Student: How does a binder grip a site that combines a greasy, methionine-rich helix, an exposed strand edge and scattered acidic side chains? That is the problem posed by this DUF1652 domain-containing protein from the Pseudomonas syringae group.

The target is: MYSKPDLQRVLETAFLPSRCECVIAGETFSVKLFNPESGDIELYVTGMPLSDLASSRSIAHLVLSLREQRDLMAKMELSMRRLA

The starting nanobody is: QVQLVESGGGSVQAGGSLRLSCAASGKTDGITFMGWFRQAPGKEREGVAALYTGSGNTYYADSVKGRFTVSLDNAKNTVYLQMNSLKPEDTALYYCAAAATVRRPDGGGGRSYYWGQGTQVTVSA

Backbone model:
């Protein structure tokens, strides 16, 4: 059984200097990343299964996925602005 | 903040159809972009289809043009992906994503990005 405060702390420190809020709700959790300068939400993902927090290995995969999601969304939107 | 919930995934045989839904809730009045991304095992996540909610301008990846249609129900803040003529290559975890405009106190603008949890689509040969 993982310690929720320890796993939340590991996840939250993986994104410094961006502030990260991890909230568990029932059988799922959410992650919110904030821009350290503006305070804007850089990324908010909800409904993730708690199995993603089950181990240090699963958290490592989660961190990579969240970074990919942040970067990909910005790239896609930029491409669409040029087409519009 | 905005929450996105996908639904409509499932298993289907090649040539079949599925319709994905993504409902947005929360402070949705700032959303200007909604779209669909997918990730197959061992591949990078890719954009599939998207639209600007105001103008209705759309985007489709070349691999899905003519087969997939993205649409928006503004009254429900729900974006749909109609997937026709499905192929095994379309098998992936499909994610809904949205972007919202944020006004800062200094008068500048910013973007906030939101992602759903994903819904699995499996296409059998």
């Amino acid at each position: 059984m993982y310690s929720k405060p320890d796993l939340q702390r590991v996840l939250e420190t993986a994104f410094l200097p961006s502030r990260c809020e991890c909230v568990i709700a029932g059988e799922t959790f959410s992650v919110k990343l904030f821009n350290p300068e503006s305070g804007d939400i850089e990324l908010y993902v909800t409904g993730m299964p708690l199995s993603d927090l089950a181990s240090s290995r699963s958290i490592a995969h989660l961190v990579l996925s969240l970074r990919e999601q942040r970067d990909l969304m910005a790239k896609m939107e930029l491409s669409m602005r040029r087409l519009a | 903040q905005v929450q996105l919930v996908e639904s409509g995934g499932g298993s289907v045989q090649a040539g079949g159809s599925l319709r994905l839904s993504c409902a947005a809730s929360g402070k949705t009045d700032g959303i200007t972009f909604m779209g669909w991304f997918r990730q197959a095992p061992g591949k990078e996540r890719e954009g599939v289809a998207a639209l600007y909610t105001g103008s209705g301008n759309t985007y489709y990846a070349d691999s899905v043009k003519g087969r997939f249609t993205v649409s928006l129900d503004n009254a429900k803040n729900t974006v749909y992906l109609q997937m026709n003529s499905l192929k095994p290559e379309d098998t992936a975890l499909y994610y809904c994503a949205a972007a919202a405009t944020v006004r800062r106190p200094d008068g500048g603008g910013g973007r906030s990005y939101y992602w759903g949890q994903g819904t699995q689509v499996t296409v059998s040969a």

Tutor: The structures and binding outcomes here are all predicted by computation, not measured. Numbering runs sequentially along each chain, without an antibody scheme.

At the start, the binder's F33, F37, A50, Y52, Y59 and A97 cover the target helix around M73, M76 and M80. Binder Y113 and W115 pair through their backbones with the target strand at Y44 and T46. In CDR3, R104 and R111 form salt bridges with target D40 and E77. Each mutant is built on, and compared with, the best design so far, called the reference.

Student: What does Y114V do?

Tutor: It scores below the reference. The CDR3 tyrosine lies against target I41 and Y44, and a short valine probably covers that patch less well. The mutant cannot be placed reliably on the target, so its new contacts are unknown.

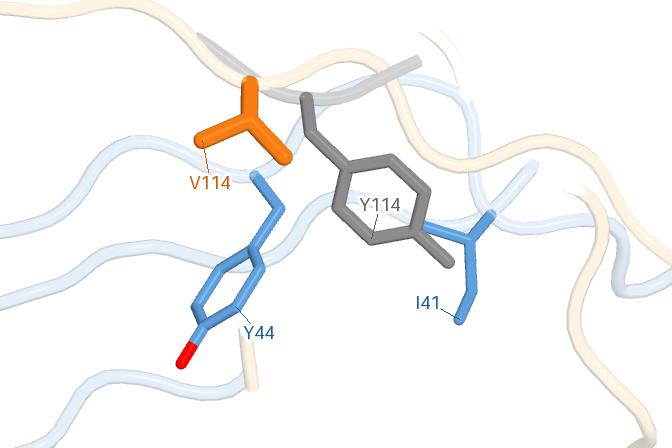
Y114V beside target I41 and Y44, with the old side chain gray, the new one orange and target residues blue. Each close-up shows one of several predicted models, with close polar atoms joined by dashes; a bond that most other predictions lack is treated as absent in the text.

Student: And N57D/V102T?

Tutor: The pair is predicted to be neutral, so the reference stays. N57 in CDR2 only grazes target M80 and A84, while V102 in CDR3 rests on target D40. Both replacements roughly preserve size, which may explain the tolerance, though the mutant's placement is uncertain.

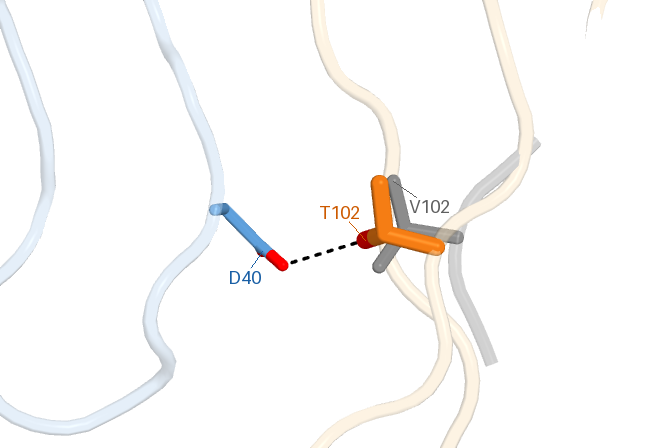
V102T with target D40.

Student: What about S112G/Y113L, in CDR3?

Tutor: Computed binding goes down. S112 hydrogen-bonds to the backbone of target I41, while Y113 touches target M73 and A74 and hydrogen-bonds to E77. Losing both hydroxyls and the ring could weaken these links, but there is no dependable structure, and neither replacement can be singled out.

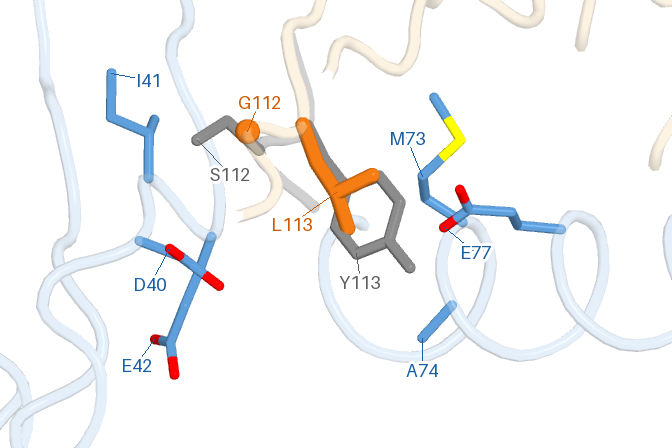
S112G/Y113L among target D40, I41, E42, M73, A74 and E77.

Student: How does F33Y/L51P/Y59V fare?

Tutor: It is expected to reduce affinity. F33 in CDR1 and Y59 in CDR2 cover the target's methionines, while L51 only brushes target M80. An added hydroxyl, a lost ring or a proline distorting the strand could each be responsible. The modelled complex is too uncertain to say.

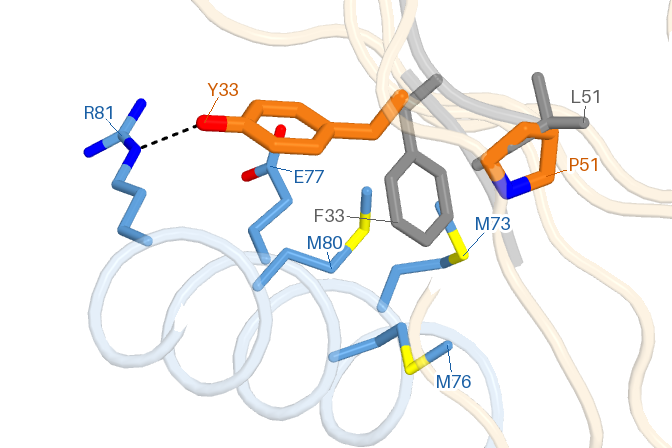
F33Y/L51P with target M73, M76, E77, M80 and R81.

Student: What happens with R111T/Y113F?

Tutor: This mutant is less likely to bind, by the model. Both original side chains engage target E77, through a salt bridge and a hydrogen bond. Threonine lacks the charge and phenylalanine the hydroxyl, so that carboxylate may lose its partners, although no trustworthy structure confirms it.

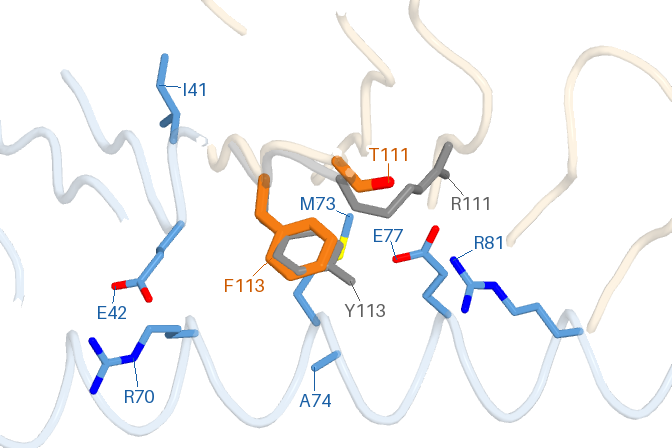
R111T/Y113F near target R70, M73, E77 and R81.

Student: And a bigger ring, Y114W?

Tutor: It is predicted to be deleterious. Where the tryptophan sits is unresolved. Since valine also falls short, the patch at target I41 and Y44 may prefer tyrosine's particular shape or its hydroxyl.

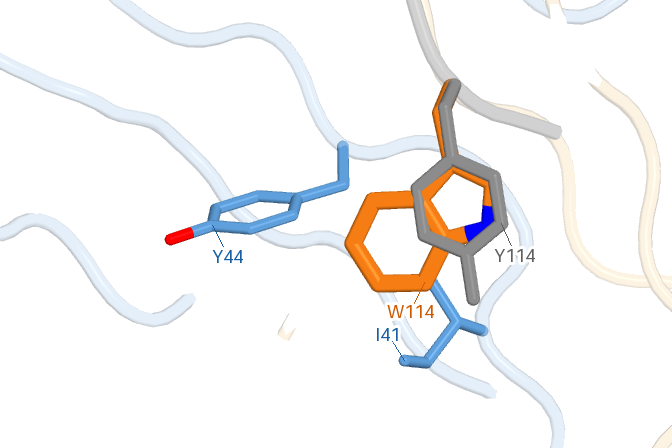
Y114W with target I41 and Y44.

Student: What about changing both tyrosines, Y113R/Y114L?

Tutor: That scores below the reference. It removes the rings lying on target M73 and A74 and on I41 and Y44. A flexible cation and a smaller leucine plausibly fit those surfaces poorly, but their contacts cannot be assigned.

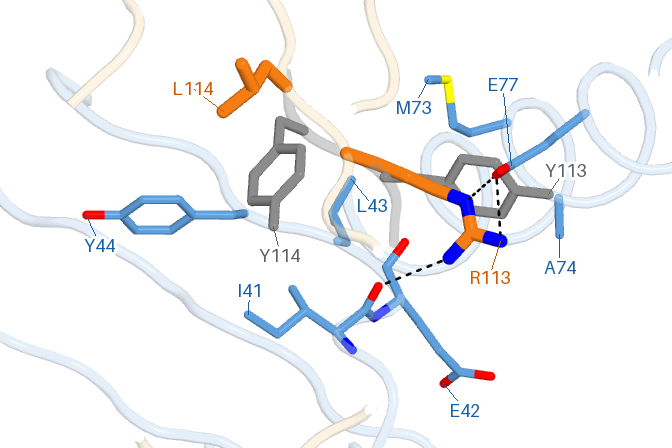
Y113R/Y114L among target I41, Y44, M73, A74 and E77.

Student: What comes of S55T/T58P/D106E?

Tutor: Computed binding goes up, and this becomes the reference. Positions 55 in CDR2 and 106 in CDR3 make no lasting target contact before or after, and position 58 loses a faint touch on target M80. Proline might stiffen its region, but the contacts do not explain the gain or identify its source.

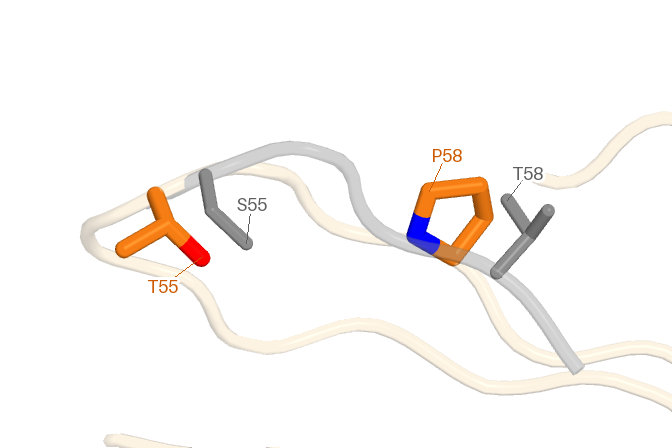
S55T/T58P, with no target residue close enough to draw.

Student: On that background, what does M34T/A98S do?

Tutor: It is expected to enhance affinity greatly, and both replacements join the reference. Position 34 in CDR1 stays off the target, and position 98 in CDR3 still only skims target M73. Elsewhere, binder R45 gains a salt bridge with target E68, binder Q1 meets target I41, and binder A50 reaches target M76. The pair may act indirectly, adjusting how the nanobody sits.

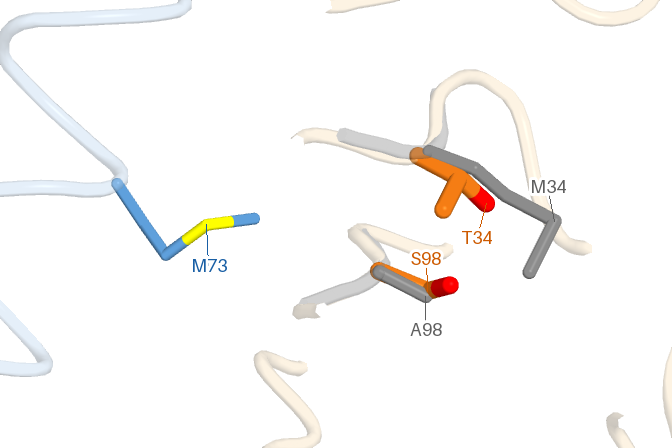
M34T/A98S with target M73.

Student: How about R111Y?

Tutor: It scores far below the reference. Arginine's salt bridge with target E77 gives way to glancing contacts with I41, E42 and E77. Binder Q1 and Y114 also come off target I41, though S112 settles against it. A neutral ring seems a poor substitute for the positive charge.

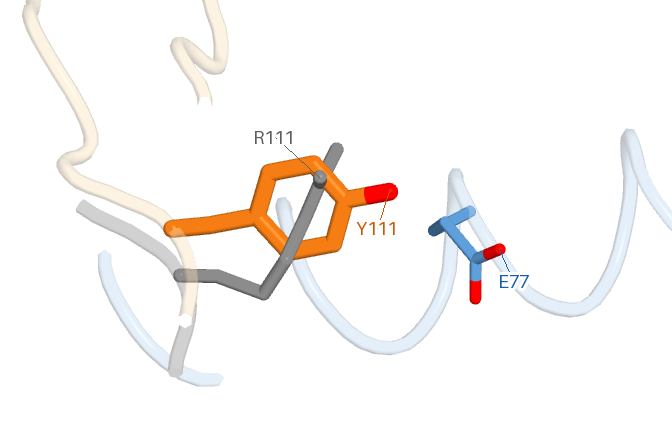
R111Y with target E77.

Student: And R104K, which keeps its charge?

Tutor: Computed binding drops sharply. Lysine retains the salt bridge with target D40 and adds a hydrogen bond to the backbone of target S38, while target I41 trades packing with binder Q1 for S112. Arginine's broad, flat end may matter, but these contacts do not account for so large a loss.

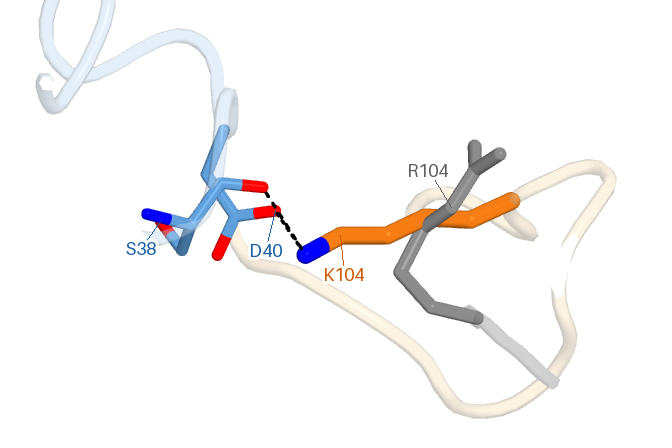
R104K with target S38 and D40, the old binder overlaid on the new pose.

Student: What does Y113W give?

Tutor: It is predicted to be strongly deleterious. In this reference, Y113 lies against target R70 and M73 and pairs with the backbone of E42 and Y44. Tryptophan keeps M73 and the Y44 bond, but leaves R70 and merely leans on E42. Its bulk may disturb the strand pairing.

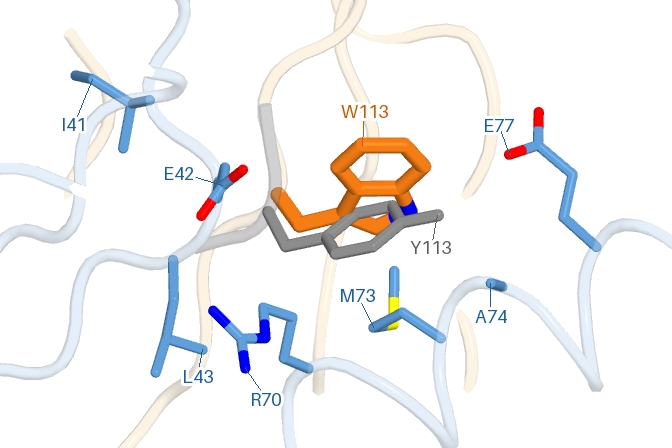
Y113W among target I41, E42, L43, R70 and M73.

Student: And A97S/R111N/Y114R, all in CDR3?

Tutor: The model makes this mutant much less likely to bind, and gives it no reliable position. The original residues touch target M73, bridge to E77, and cover I41 and Y44, respectively. The replacements remove that bridging charge and bring polar groups to greasy surfaces, any of which could contribute.

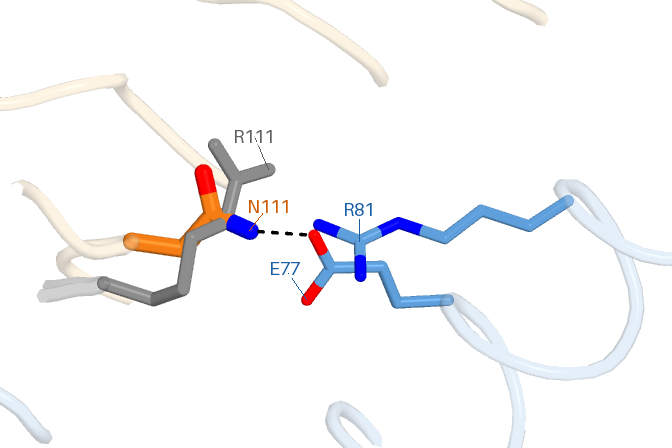
R111N with target E77 and R81.

Student: What about T32L in the binder's CDR1?

Tutor: It is predicted to be beneficial and is carried into the reference. Threonine has no persistent target contact, whereas leucine lightly touches target E77. Binder R111 also comes near target R81, a like charge. Leucine may improve packing at the rim, but the contacts offer little explanation.

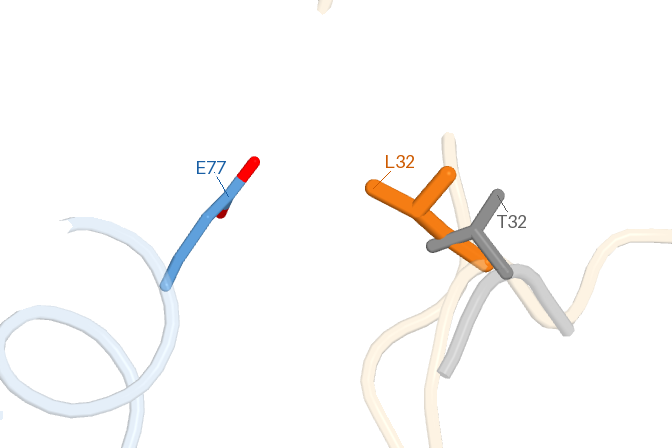
T32L with target E77.

Student: From there, how does L32E/V102I/R104D do?

Tutor: It is expected to reduce affinity severely. Binder position 32 leaves target E77, position 102 shifts from target D40 to Y44, and position 104 loses its salt bridge with D40. The new carboxylates may be repelled by those target acids, though the individual effects cannot be separated.

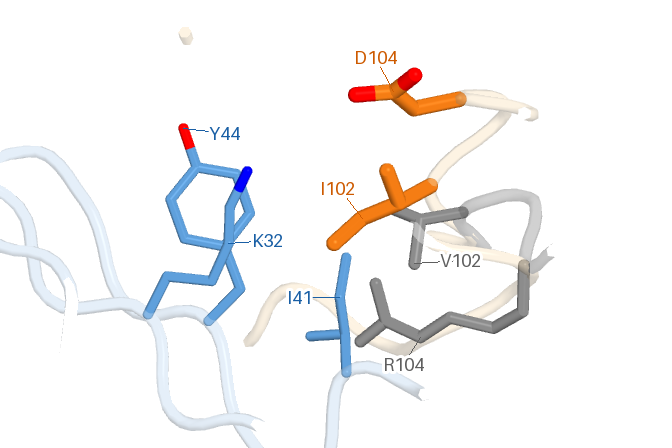
V102I/R104D with target K32, I41 and Y44, the old binder overlaid on the new pose.

Student: What does S112G do alone?

Tutor: Computed binding falls steeply. Serine's hydrogen bond to the backbone of target I41 becomes a bond between the two backbones, and neighboring Y113 loses its pairing with target E42. Glycine may leave this stretch too flexible to stay aligned.

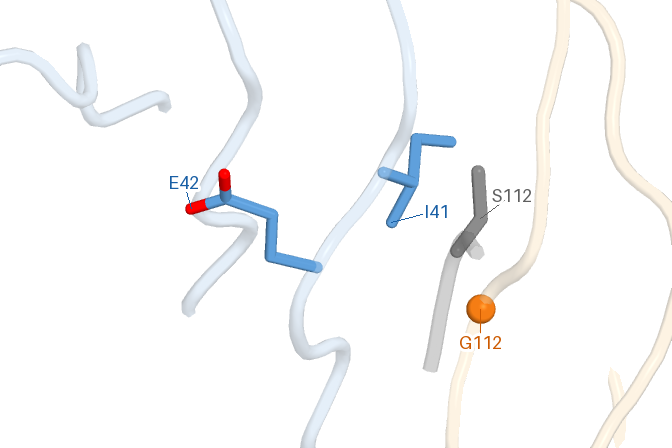
S112G with target I41 and E42.

Student: And V102P/S112I?

Tutor: This scores far below the reference. Proline still rests on target D40, but isoleucine presses against target I41 without serine's hydrogen bond. Binder Y114 loses I41, and W115 loses both its contact with target V45 and its backbone bond with T46. The disturbance appears to spread along the paired strand.

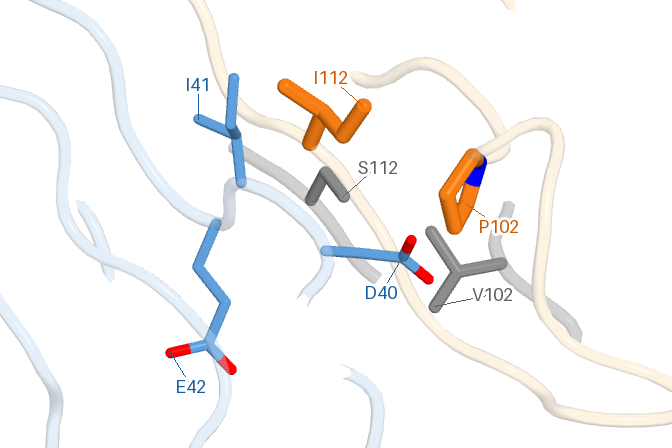
V102P/S112I with target D40, I41 and E42.

Student: What is the result for A99M/Y114W?

Tutor: A large loss of affinity is expected. Position 99 in CDR3 stays marginal, now skimming target E77 as well as M73, and W114 still covers target I41 and Y44. Binder R111 and W115 gain packing on target E77 and L43, yet W115 loses its backbone bond with T46. Extra packing apparently cannot make up for poorer pairing. Y114W is a suspect, since it scores lower alone on the starting design.

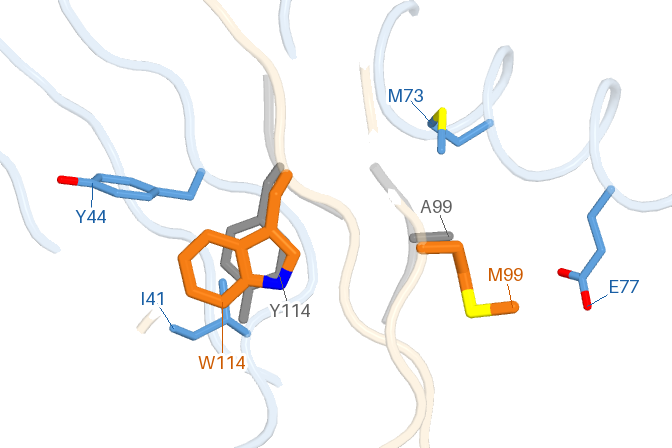
A99M/Y114W with target I41, Y44, M73 and E77.

Student: How does S112V fare?

Tutor: It is much less likely to bind, by the model. Valine exchanges the hydrogen bond to target I41 for nonpolar contact. Binder Y113 gains target L43, but Y114 loses I41 and W115 loses its bond with T46. Taken with glycine and isoleucine, this suggests that the position needs serine's small, hydrogen-bonding side chain.

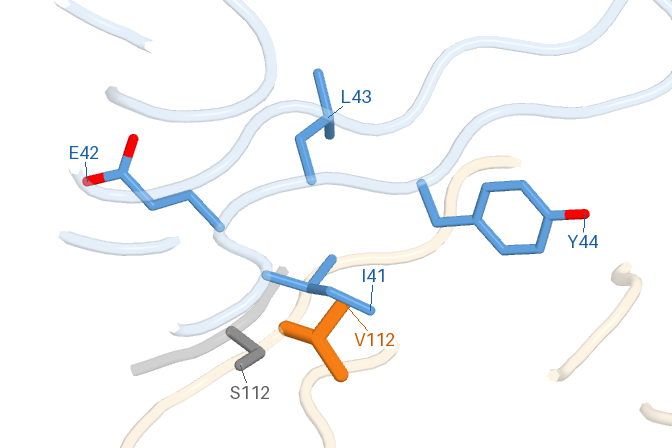
S112V with target I41, E42, L43 and Y44.

Student: Which design is best overall?

Tutor: The one carrying T32L/M34T/S55T/T58P/A98S/D106E. It scores far above the start, and its interface is predicted with confidence.

Its sequence is: QVQLVESGGGSVQAGGSLRLSCAASGKTDGILFTGWFRQAPGKEREGVAALYTGTGNPYYADSVKGRFTVSLDNAKNTVYLQMNSLKPEDTALYYCASAATVRRPEGGGGRSYYWGQGTQVTVSA

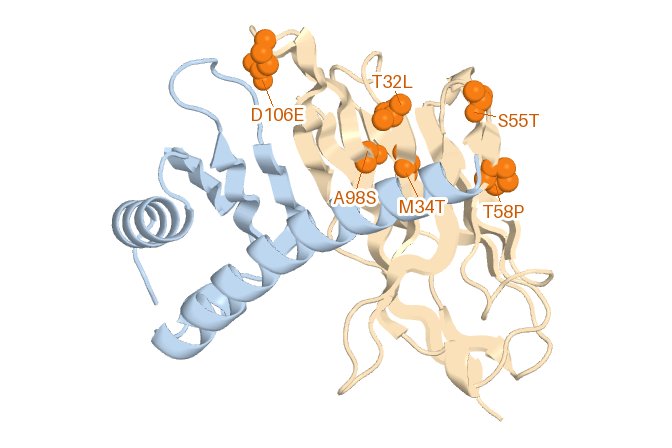
The final complex, with the target pale blue, the binder pale orange and side chains that differ from the start as orange spheres.

Student: So what does this target want from a binder?

Tutor: The predictions favor a hydrophobic face over target L72, M73, M76 and M80, supplied by aromatic F33, F37, Y52 and Y59 and small A50 and A97, although none of these is varied alone. Along the target strand from I41 to T46, they favor serine at binder position 112 and tyrosines at 113 and 114, with W115 continuing the backbone pairing. They also favor arginines at binder positions 104 and 111, facing target D40 and E77, while binder R45 pairs with target E68.

The replacements to avoid, by the model, are glycine or branched hydrophobes at 112, tryptophan at 113 or 114, valine at 114, loss of the charge at 111, even lysine at 104, and probably new acids facing the target's own. The predicted gains come from keeping the main contact residues and changing positions that have little or no contact with the target.